# Mutating a nanobody against an Acinetobacter phage gp6-like head-tail connector protein

Target sequence: MPLTVNDVLEKLKFDVDDDTKTYMEFYLEASTEIVQEHVGVKFDPEKKKHQLAIVLLCEYYIKNPAVDKGLQSNGYYLPESVFAILNHDYKPLAI

Starting nanobody, numbered sequentially rather than by an antibody scheme: DVQLQASGGGSVQAGGSLRLSCVASQNISDFFMMGWYRQVPGSQRERVALIFKFGTEYAGSVEGRFTISRDNAKNSIYLQMNNLKPEDSAVYYCRAQTRRRYWGQGTQVTVSS

Here is the predicted structure of the unmutated complex.
């Protein structure tokens, strides 16, 4: 099953109603597009790794709504956890 | 716990204006959404206006007549209600949304013909 707005709200422990769905739909759509752009033709809306990346990216942008305003002029900021999920070769920095 | 205090209700003739205020007990800059809802006895509470960091949304029946606004310094949102109609008569409730929803006490708006 592809990820729904209700799924995202529940995974992030938000109340589920028509108005929180409207709020989250914006972030779900944006985060899905960003993951699609990163993964390209291998994107699969039913793949658990892609779904997890989308949920984590939703939470990241909810917490940091100004990230795409003047922080970087040439691309998206992705949290390291999303990078690690989407890129098999990625090795996070040492603790 | 978030506490919300709504005020500004009252009686007005059709065509008149009112401004509702809602003050939060905590810093609202971190809230995901706030808004105004209204309810007449025997009906479900209905959305009137929502405000979030990147925009606003209005019920179709109030669009163009009502304006929601936000003042983070005062931990408040407002609802400017212009060209009021009798069908706008209701108890108006303020809502705040963190991960949980919080409701204020209602403020009565009565619009007479």
């Amino acid at each position: 099953m592809p990820l729904t707005v209700n799924d995202v709200l529940e995974k992030l422990k938000f109340d589920v109603d028509d108005d929180t769905k409207t709020y989250m739909e914006f972030y779900l759509e944006a985060s899905t597009e960003i993951v699609q752009e990163h993964v390209g033709v291998k994107f699969d809306p039913e793949k658990k790794k892609h779904q997890l990346a989308i949920v984590l990216l939703c939470e990241y942008y909810i917490k940091n709504p100004a990230v795409d305003k003047g922080l970087q002029s040439n691309g998206y900021y992705l949290p390291e956890s999303v990078f690690a999920i989407l890129n098999h070769d990625y090795k996070p920095l040492a603790i | 716990d978030v506490q919300l205090q709504a005020s500004g209700g009252g009686s007005v003739q059709a065509g008149g204006s009112l401004r509702l205020s809602c003050v939060a007990s905590q810093n609202i800059s971190d809230f995901f959404m706030m808004g105004w809802y209204r309810q007449v006895p025997g009906s479900q509470r209905e959305r009137v206006a929502l405000i979030f960091k990147f925009g606003t949304e209005y019920a179709g029946s109030v669009e163009g007549r009502f304006t929601i606004s936000r003042d983070n310094a005062k931990n408040s949102i407002y609802l400017q209600m212009n060209n009021l109609k009798p069908e706008d008569s209701a108890v108006y409730y303020c809502r705040a949304q963190t991960r949980r929803r919080y409701w204020g006490q209602g403020t009565q708006v009565t619009v007479s013909s």

All structures and binding effects were computed, not measured, and may be mistaken.

## Design 1: F32Y

F32Y was predicted to leave binding about the same and was not kept. In CDR1, Tyr32 packed against the target's Phe14, Tyr23 and Ile62, as phenylalanine had. The ring apparently served this hydrophobic patch, while the hydroxyl added no contact.

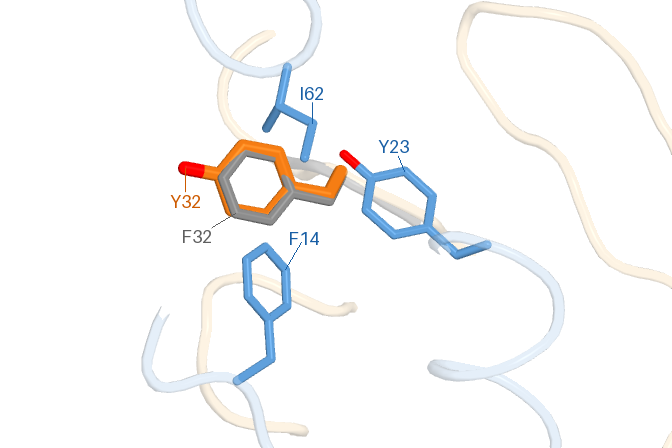
F32Y beside target Phe14, Tyr23 and Ile62, with the old side chain gray, the new one orange and target residues blue. Throughout, dashed lines are the polar contacts of just the one model drawn; only those that persist from model to model count as bonds in the text.

## Design 2: F32M + R95I + R100N

With F32M + R95I + R100N, the nanobody was expected to be a weaker binder than the starting design. It could not be placed reliably on the target, so its contacts were unknown. The mutations removed the Phe32 ring and CDR3's Arg95, which had formed salt bridges with target Asp17 and Asp19. Either loss seemed costlier than that of Arg100, which only grazed target Asp15.

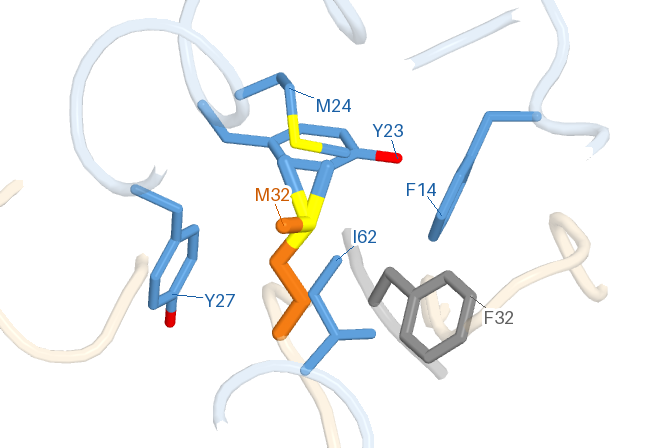
F32M with target Phe14, Tyr23, Met24, Tyr27 and Ile62.

## Design 3: F52W + K53Q + F54Y

The CDR2 mutations F52W + K53Q + F54Y were predicted to improve binding greatly, and this became the working design. Phe52 had packed only on target Tyr23, whereas the larger Trp52 also reached Phe26 and Tyr27. Gln53 settled against target Pro65, which lysine had scarcely reached, and Tyr54 stayed on Phe26 and Tyr27. The binder's Met33, Leu50 and Glu57 also gained contacts with Tyr23. Broader coverage of these aromatic residues probably helped, although no mutation was tested alone.

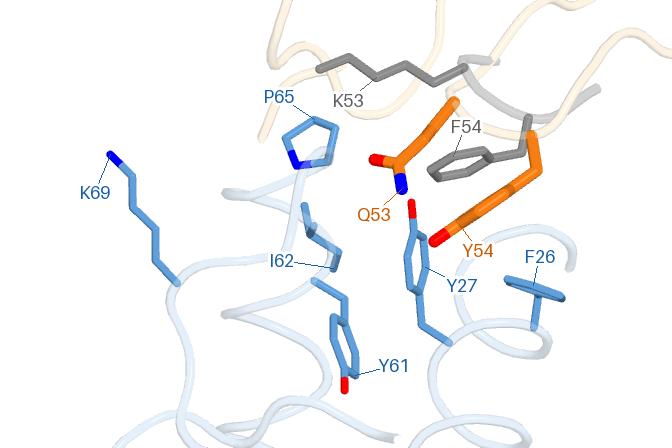
F54Y and K53Q with target Phe26, Tyr27, Tyr61, Ile62, Pro65 and Lys69.

## Design 4: M33F

M33F gave what was expected to be a stronger binder and was carried forward. Met33 in CDR1 had packed on target Asp19 and Tyr23, and Phe33 added Thr20. A broad, rigid ring probably fitted this helical surface better than a flexible chain.

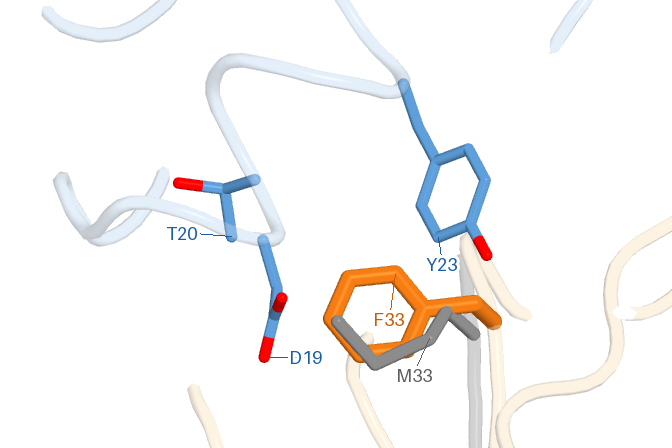
M33F with target Asp19, Thr20 and Tyr23.

## Design 5: D30S

No appreciable change in binding was predicted for D30S, so the working design stood. Both aspartate and serine packed against target Lys63, suggesting that a negative charge at this CDR1 position contributed little.

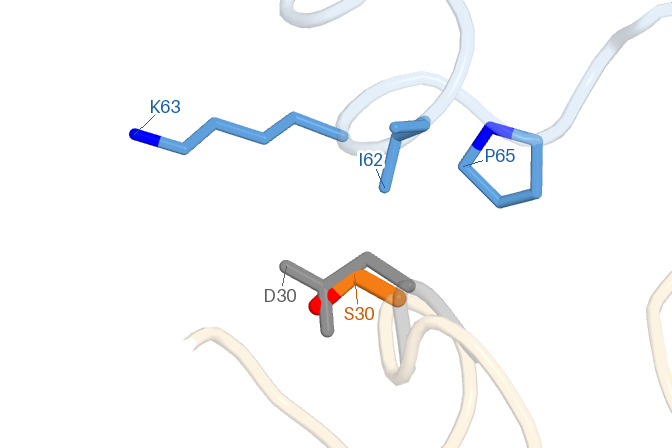
D30S near target Ile62, Lys63 and Pro65.

## Design 6: L50F + Q53N + R101Y

L50F + Q53N + R101Y was predicted to impair binding severely and was discarded. Phe50 kept leucine's contact with target Tyr23 but lost Asp19. In the working design, Gln53 hydrogen-bonded to target Tyr27 and the Tyr61 backbone, and the shorter asparagine did neither. In CDR3, Tyr101 gave up arginine's salt bridges to target Asp15 and Asp17. The binder's Phe32 also lost packing it had acquired on target Thr20, Met24 and Tyr27, so the damage appeared widespread.

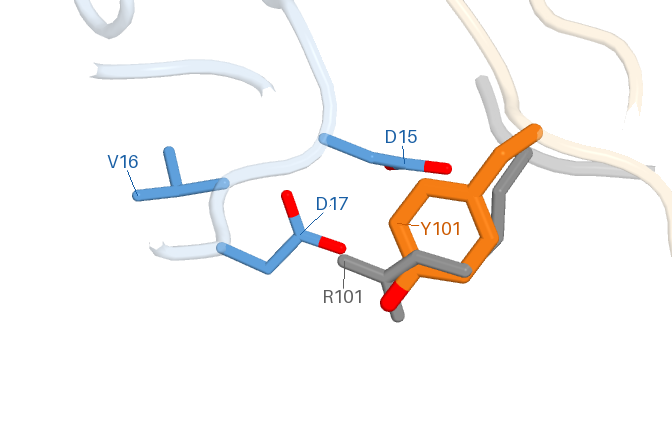
R101Y beside target Asp15, Val16 and Asp17.

## Design 7: F33R + T98F + R101Y

The combination F33R + T98F + R101Y was expected to be a much weaker binder and was dropped. No dependable complex emerged. Plausible causes included replacing the well-packed Phe33 with a charged chain and removing the Arg101 salt bridges. Thr98 in CDR3 had only brushed target Phe14, and the effect of a ring there remained unclear.

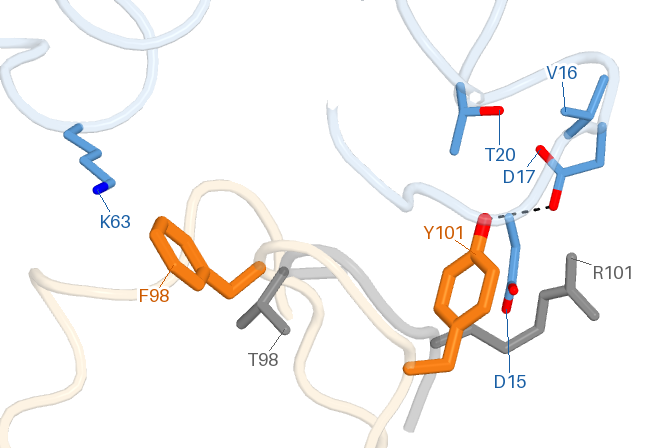
R101Y and T98F with target Asp15, Val16, Asp17, Thr20 and Lys63.

## Design 8: R101A

On its own, R101A was predicted to impair binding, and arginine was retained. Alanine preserved the backbone hydrogen bond to target Asp15 but lost the packing on it and the salt bridges to Asp15 and Asp17. In this setting, a long, positive side chain appeared useful against the acidic loop.

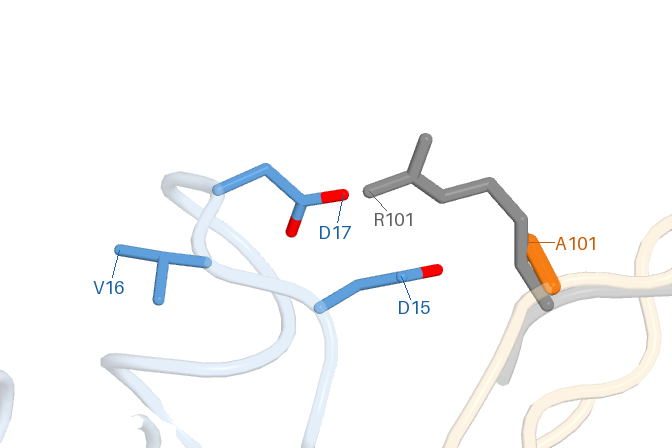
R101A beside target Asp15, Val16 and Asp17.

## Design 9: F33Y

F33Y was expected to make the nanobody a weaker binder and was not adopted. Tyr33 kept phenylalanine's packing and added hydrogen bonds to the side chain and backbone of target Thr20. However, the binder's Arg95 lost its salt bridge to Asp19, and Gln97 no longer packed on Thr20. Accommodating the hydroxyl seemingly cost the neighbors more than the new bonds repaid.

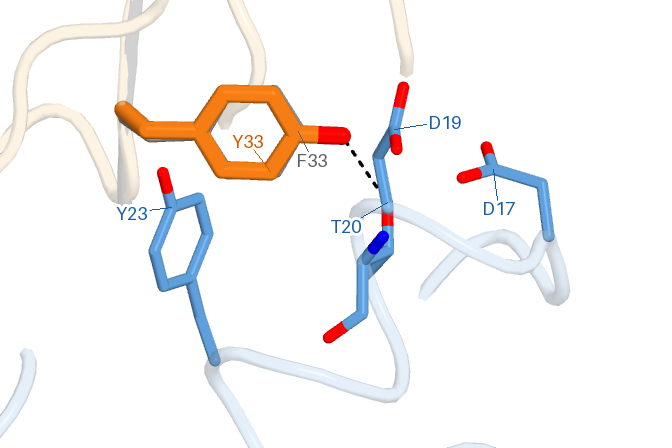
F33Y with target Asp17, Asp19, Thr20 and Tyr23.

## Design 10: Q53I + R95H + R99E

For Q53I + R95H + R99E, the prediction was severely impaired binding, and the working design remained. The new contacts could not be modeled with confidence. Isoleucine lacked the hydrogen-bonding amide of Gln53, and histidine was shorter than Arg95 and mostly uncharged. Arg99 in CDR3 had formed a salt bridge with target Glu59, which a glutamate would probably repel.

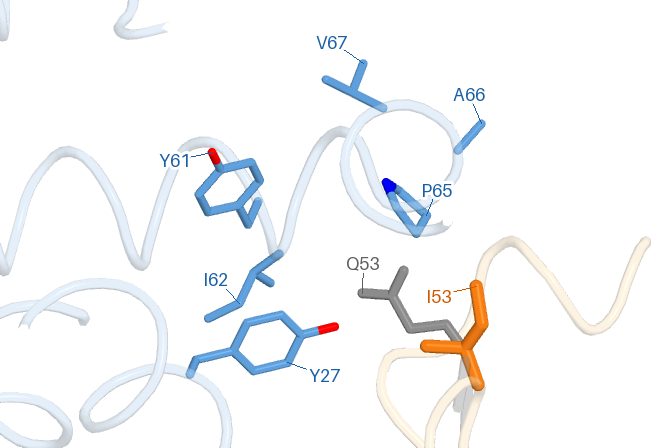
Q53I with target Tyr27, Tyr61, Ile62, Pro65, Ala66 and Val67.

## Design 11: F32W + E57F + Q97F

F32W + E57F + Q97F was set aside as a design expected to be a far weaker binder. Its placement on the target was uncertain. Phe32 was already closely surrounded, Glu57 lay against target Tyr23, and Gln97 hydrogen-bonded to target Asp15 while packing on Thr20. Bulkier rings may have crowded these sites, and phenylalanine could not replace glutamine's amide.

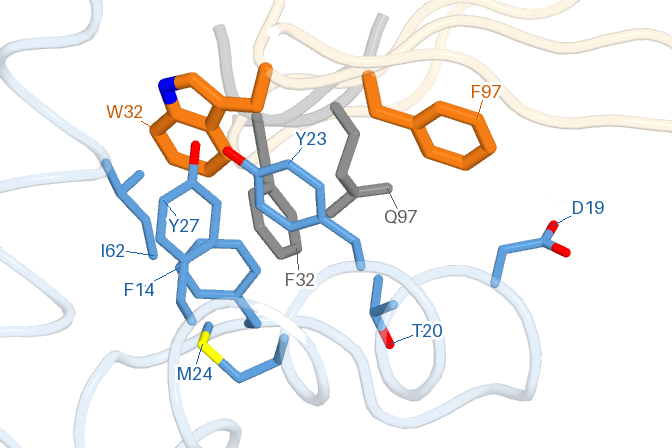
F32W and Q97F with target Phe14, Asp19, Thr20, Tyr23, Met24, Tyr27 and Ile62.

## Design 12: D30S + R99K + R101E

Together, D30S + R99K + R101E were predicted to impair binding sharply, and none was kept. There was no trustworthy complex to inspect. D30S alone had been neutral, and Lys99 conserved a positive charge. The likeliest cause was therefore Glu101, which put a negative charge where arginine had paired with target Asp15 and Asp17.

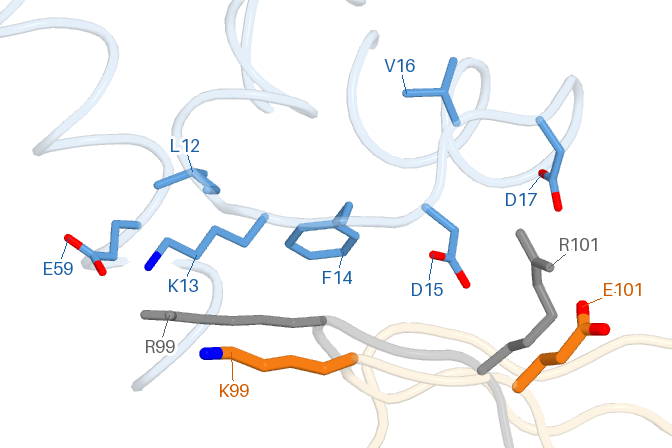
R99K and R101E with target Leu12 through Asp17 and Glu59.

## Design 13: Y54W

Y54W left predicted binding essentially unchanged, and tyrosine stayed. Trp54 still packed on target Phe26 but exchanged packing on Tyr27 for a hydrogen bond to it, apparently an even trade.

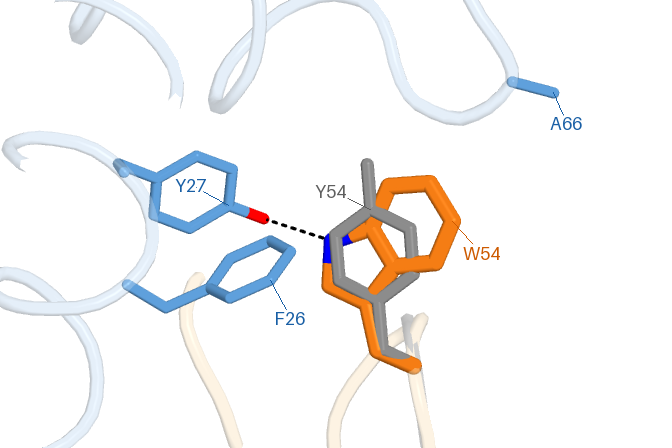
Y54W with target Phe26, Tyr27 and Ala66.

## Design 14: D30T + E57D + T98L

D30T + E57D + T98L was expected to be a stronger binder and became the working design. In CDR2, the shorter Asp57 hydrogen-bonded to target Tyr23, whereas Glu57 had by then only packed against it. Thr30 traded aspartate's packing on target Lys63 for glancing contact with Ile62, Lys63 and Pro65. Leu98, like threonine, hardly met target Phe14. The hydrogen bond was the most visible gain, but its contribution was not isolated.

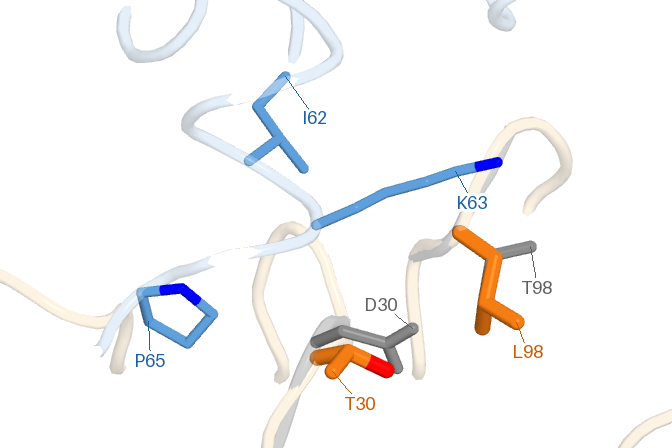
D30T and T98L with target Ile62, Lys63 and Pro65.

## Design 15: W52Y

W52Y was predicted to impair binding and was rejected. Tyr52 packed on target Tyr23 and Tyr27 but lost Phe26. Tryptophan's larger ring system seemed necessary to span this cluster, since the original phenylalanine had also covered less of it.

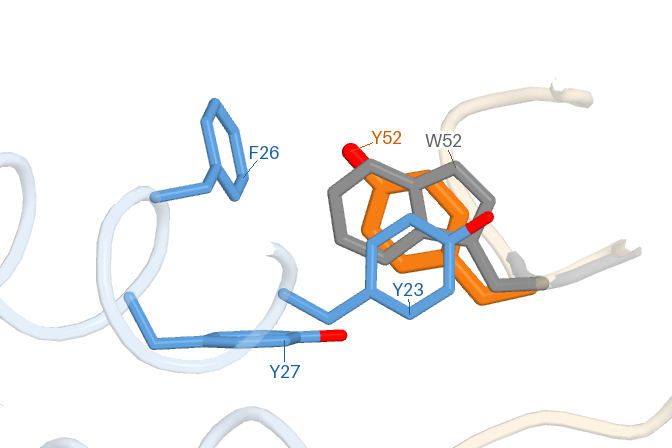
W52Y with target Tyr23, Phe26 and Tyr27.

## Design 16: F32I + Y54F + L98R

A much weaker binder was expected from F32I + Y54F + L98R, so the working design was retained. Ile32 lost phenylalanine's contacts with target Phe14 and Thr20, while Phe54 and Arg98 made the same contacts as their predecessors. The binder's Arg95 gained a hydrogen bond to Thr20, but Gln53 and Gln97 lost theirs to the Tyr61 backbone and Asp15, respectively. Poorer filling of the hydrophobic patch at position 32 may have unsettled the interface.

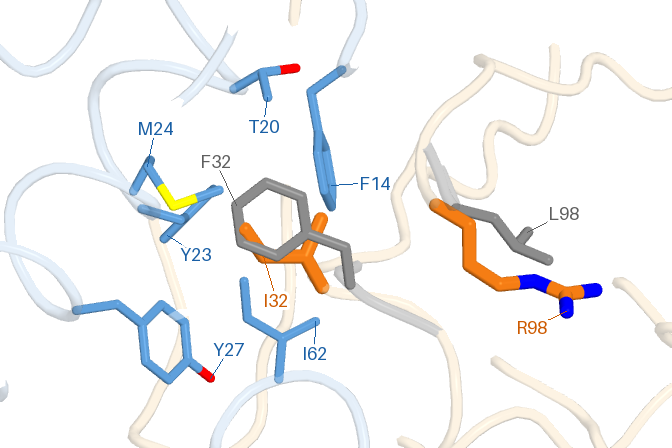
F32I and L98R with target Phe14, Thr20, Tyr23, Met24, Tyr27 and Ile62.

## Design 17: Y54F + R99K + R101G

Y54F + R99K + R101G was predicted neither to improve nor to impair binding noticeably and was not carried forward. Phe54 packed as tyrosine had. Lys99 kept the salt bridge to target Glu59 and added a hydrogen bond to the Leu12 backbone, while Gln53 gained one to the target's Ala66 backbone. Gly101 retained only its backbone bond to target Asp15. The gains may have offset the lost salt bridges, but the contacts did not fully explain why glycine was tolerated here when alanine alone was not.

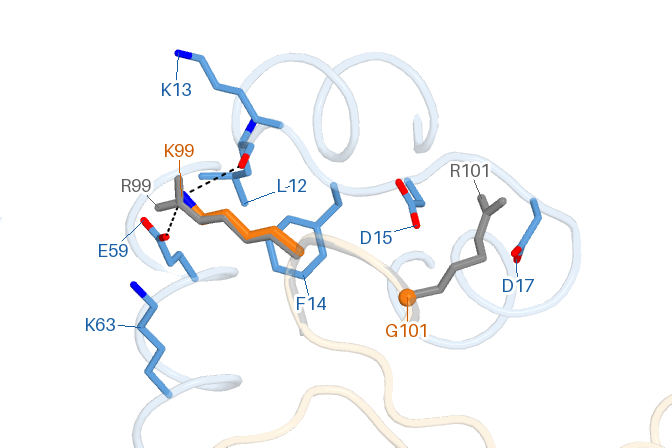
R99K and R101G with target Leu12, Lys13, Phe14, Asp15, Asp17, Glu59 and Lys63.

## The final design and the target's preferences

Design 14 was the best overall and was expected to be a far stronger binder than the starting nanobody. It carried D30T + M33F + F52W + K53Q + F54Y + E57D + T98L.

Final sequence: DVQLQASGGGSVQAGGSLRLSCVASQNISTFFFMGWYRQVPGSQRERVALIWQYGTDYAGSVEGRFTISRDNAKNSIYLQMNNLKPEDSAVYYCRAQLRRRYWGQGTQVTVSS

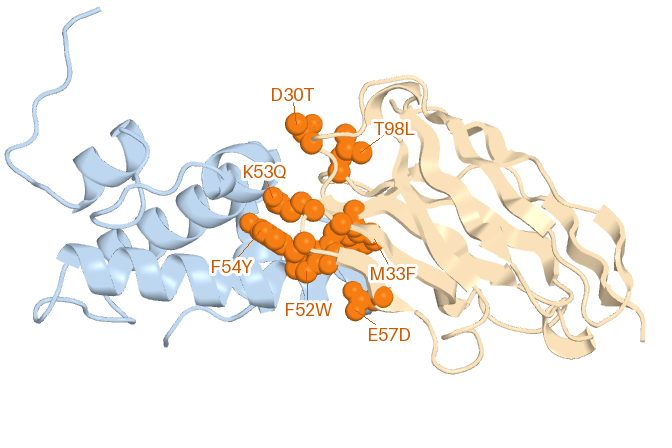
The final complex, with the target pale blue, the binder pale orange and side chains that differ from the start as orange spheres.

The predictions favored aromatic side chains against the target's hydrophobic surface around Phe14, Tyr23, Phe26, Tyr27 and Ile62. On the binder, this meant phenylalanine or tyrosine at position 32, phenylalanine at 33 and tryptophan at 52, while position 54 accepted various aromatic rings. Alongside them, Leu50 supplied packing, and Gln53, Asp57 and Gln97 supplied hydrogen bonds.

The target's acidic residues favored positive partners: Arg95 for Asp17 and Asp19, arginine or lysine at 99 for Glu59, and Arg101 for Asp15 and Asp17, although the last was dispensable in one combination. Framework Tyr37 and Arg47 also engaged Asp19 but were never varied.

The predictions argued against a smaller ring at 52 and a hydroxyl on the ring at 33. Less certainly, because they occurred only in combinations, they also disfavored nonaromatic residues at 32, replacing Gln53 or Arg95, and negative charges at 99 or 101.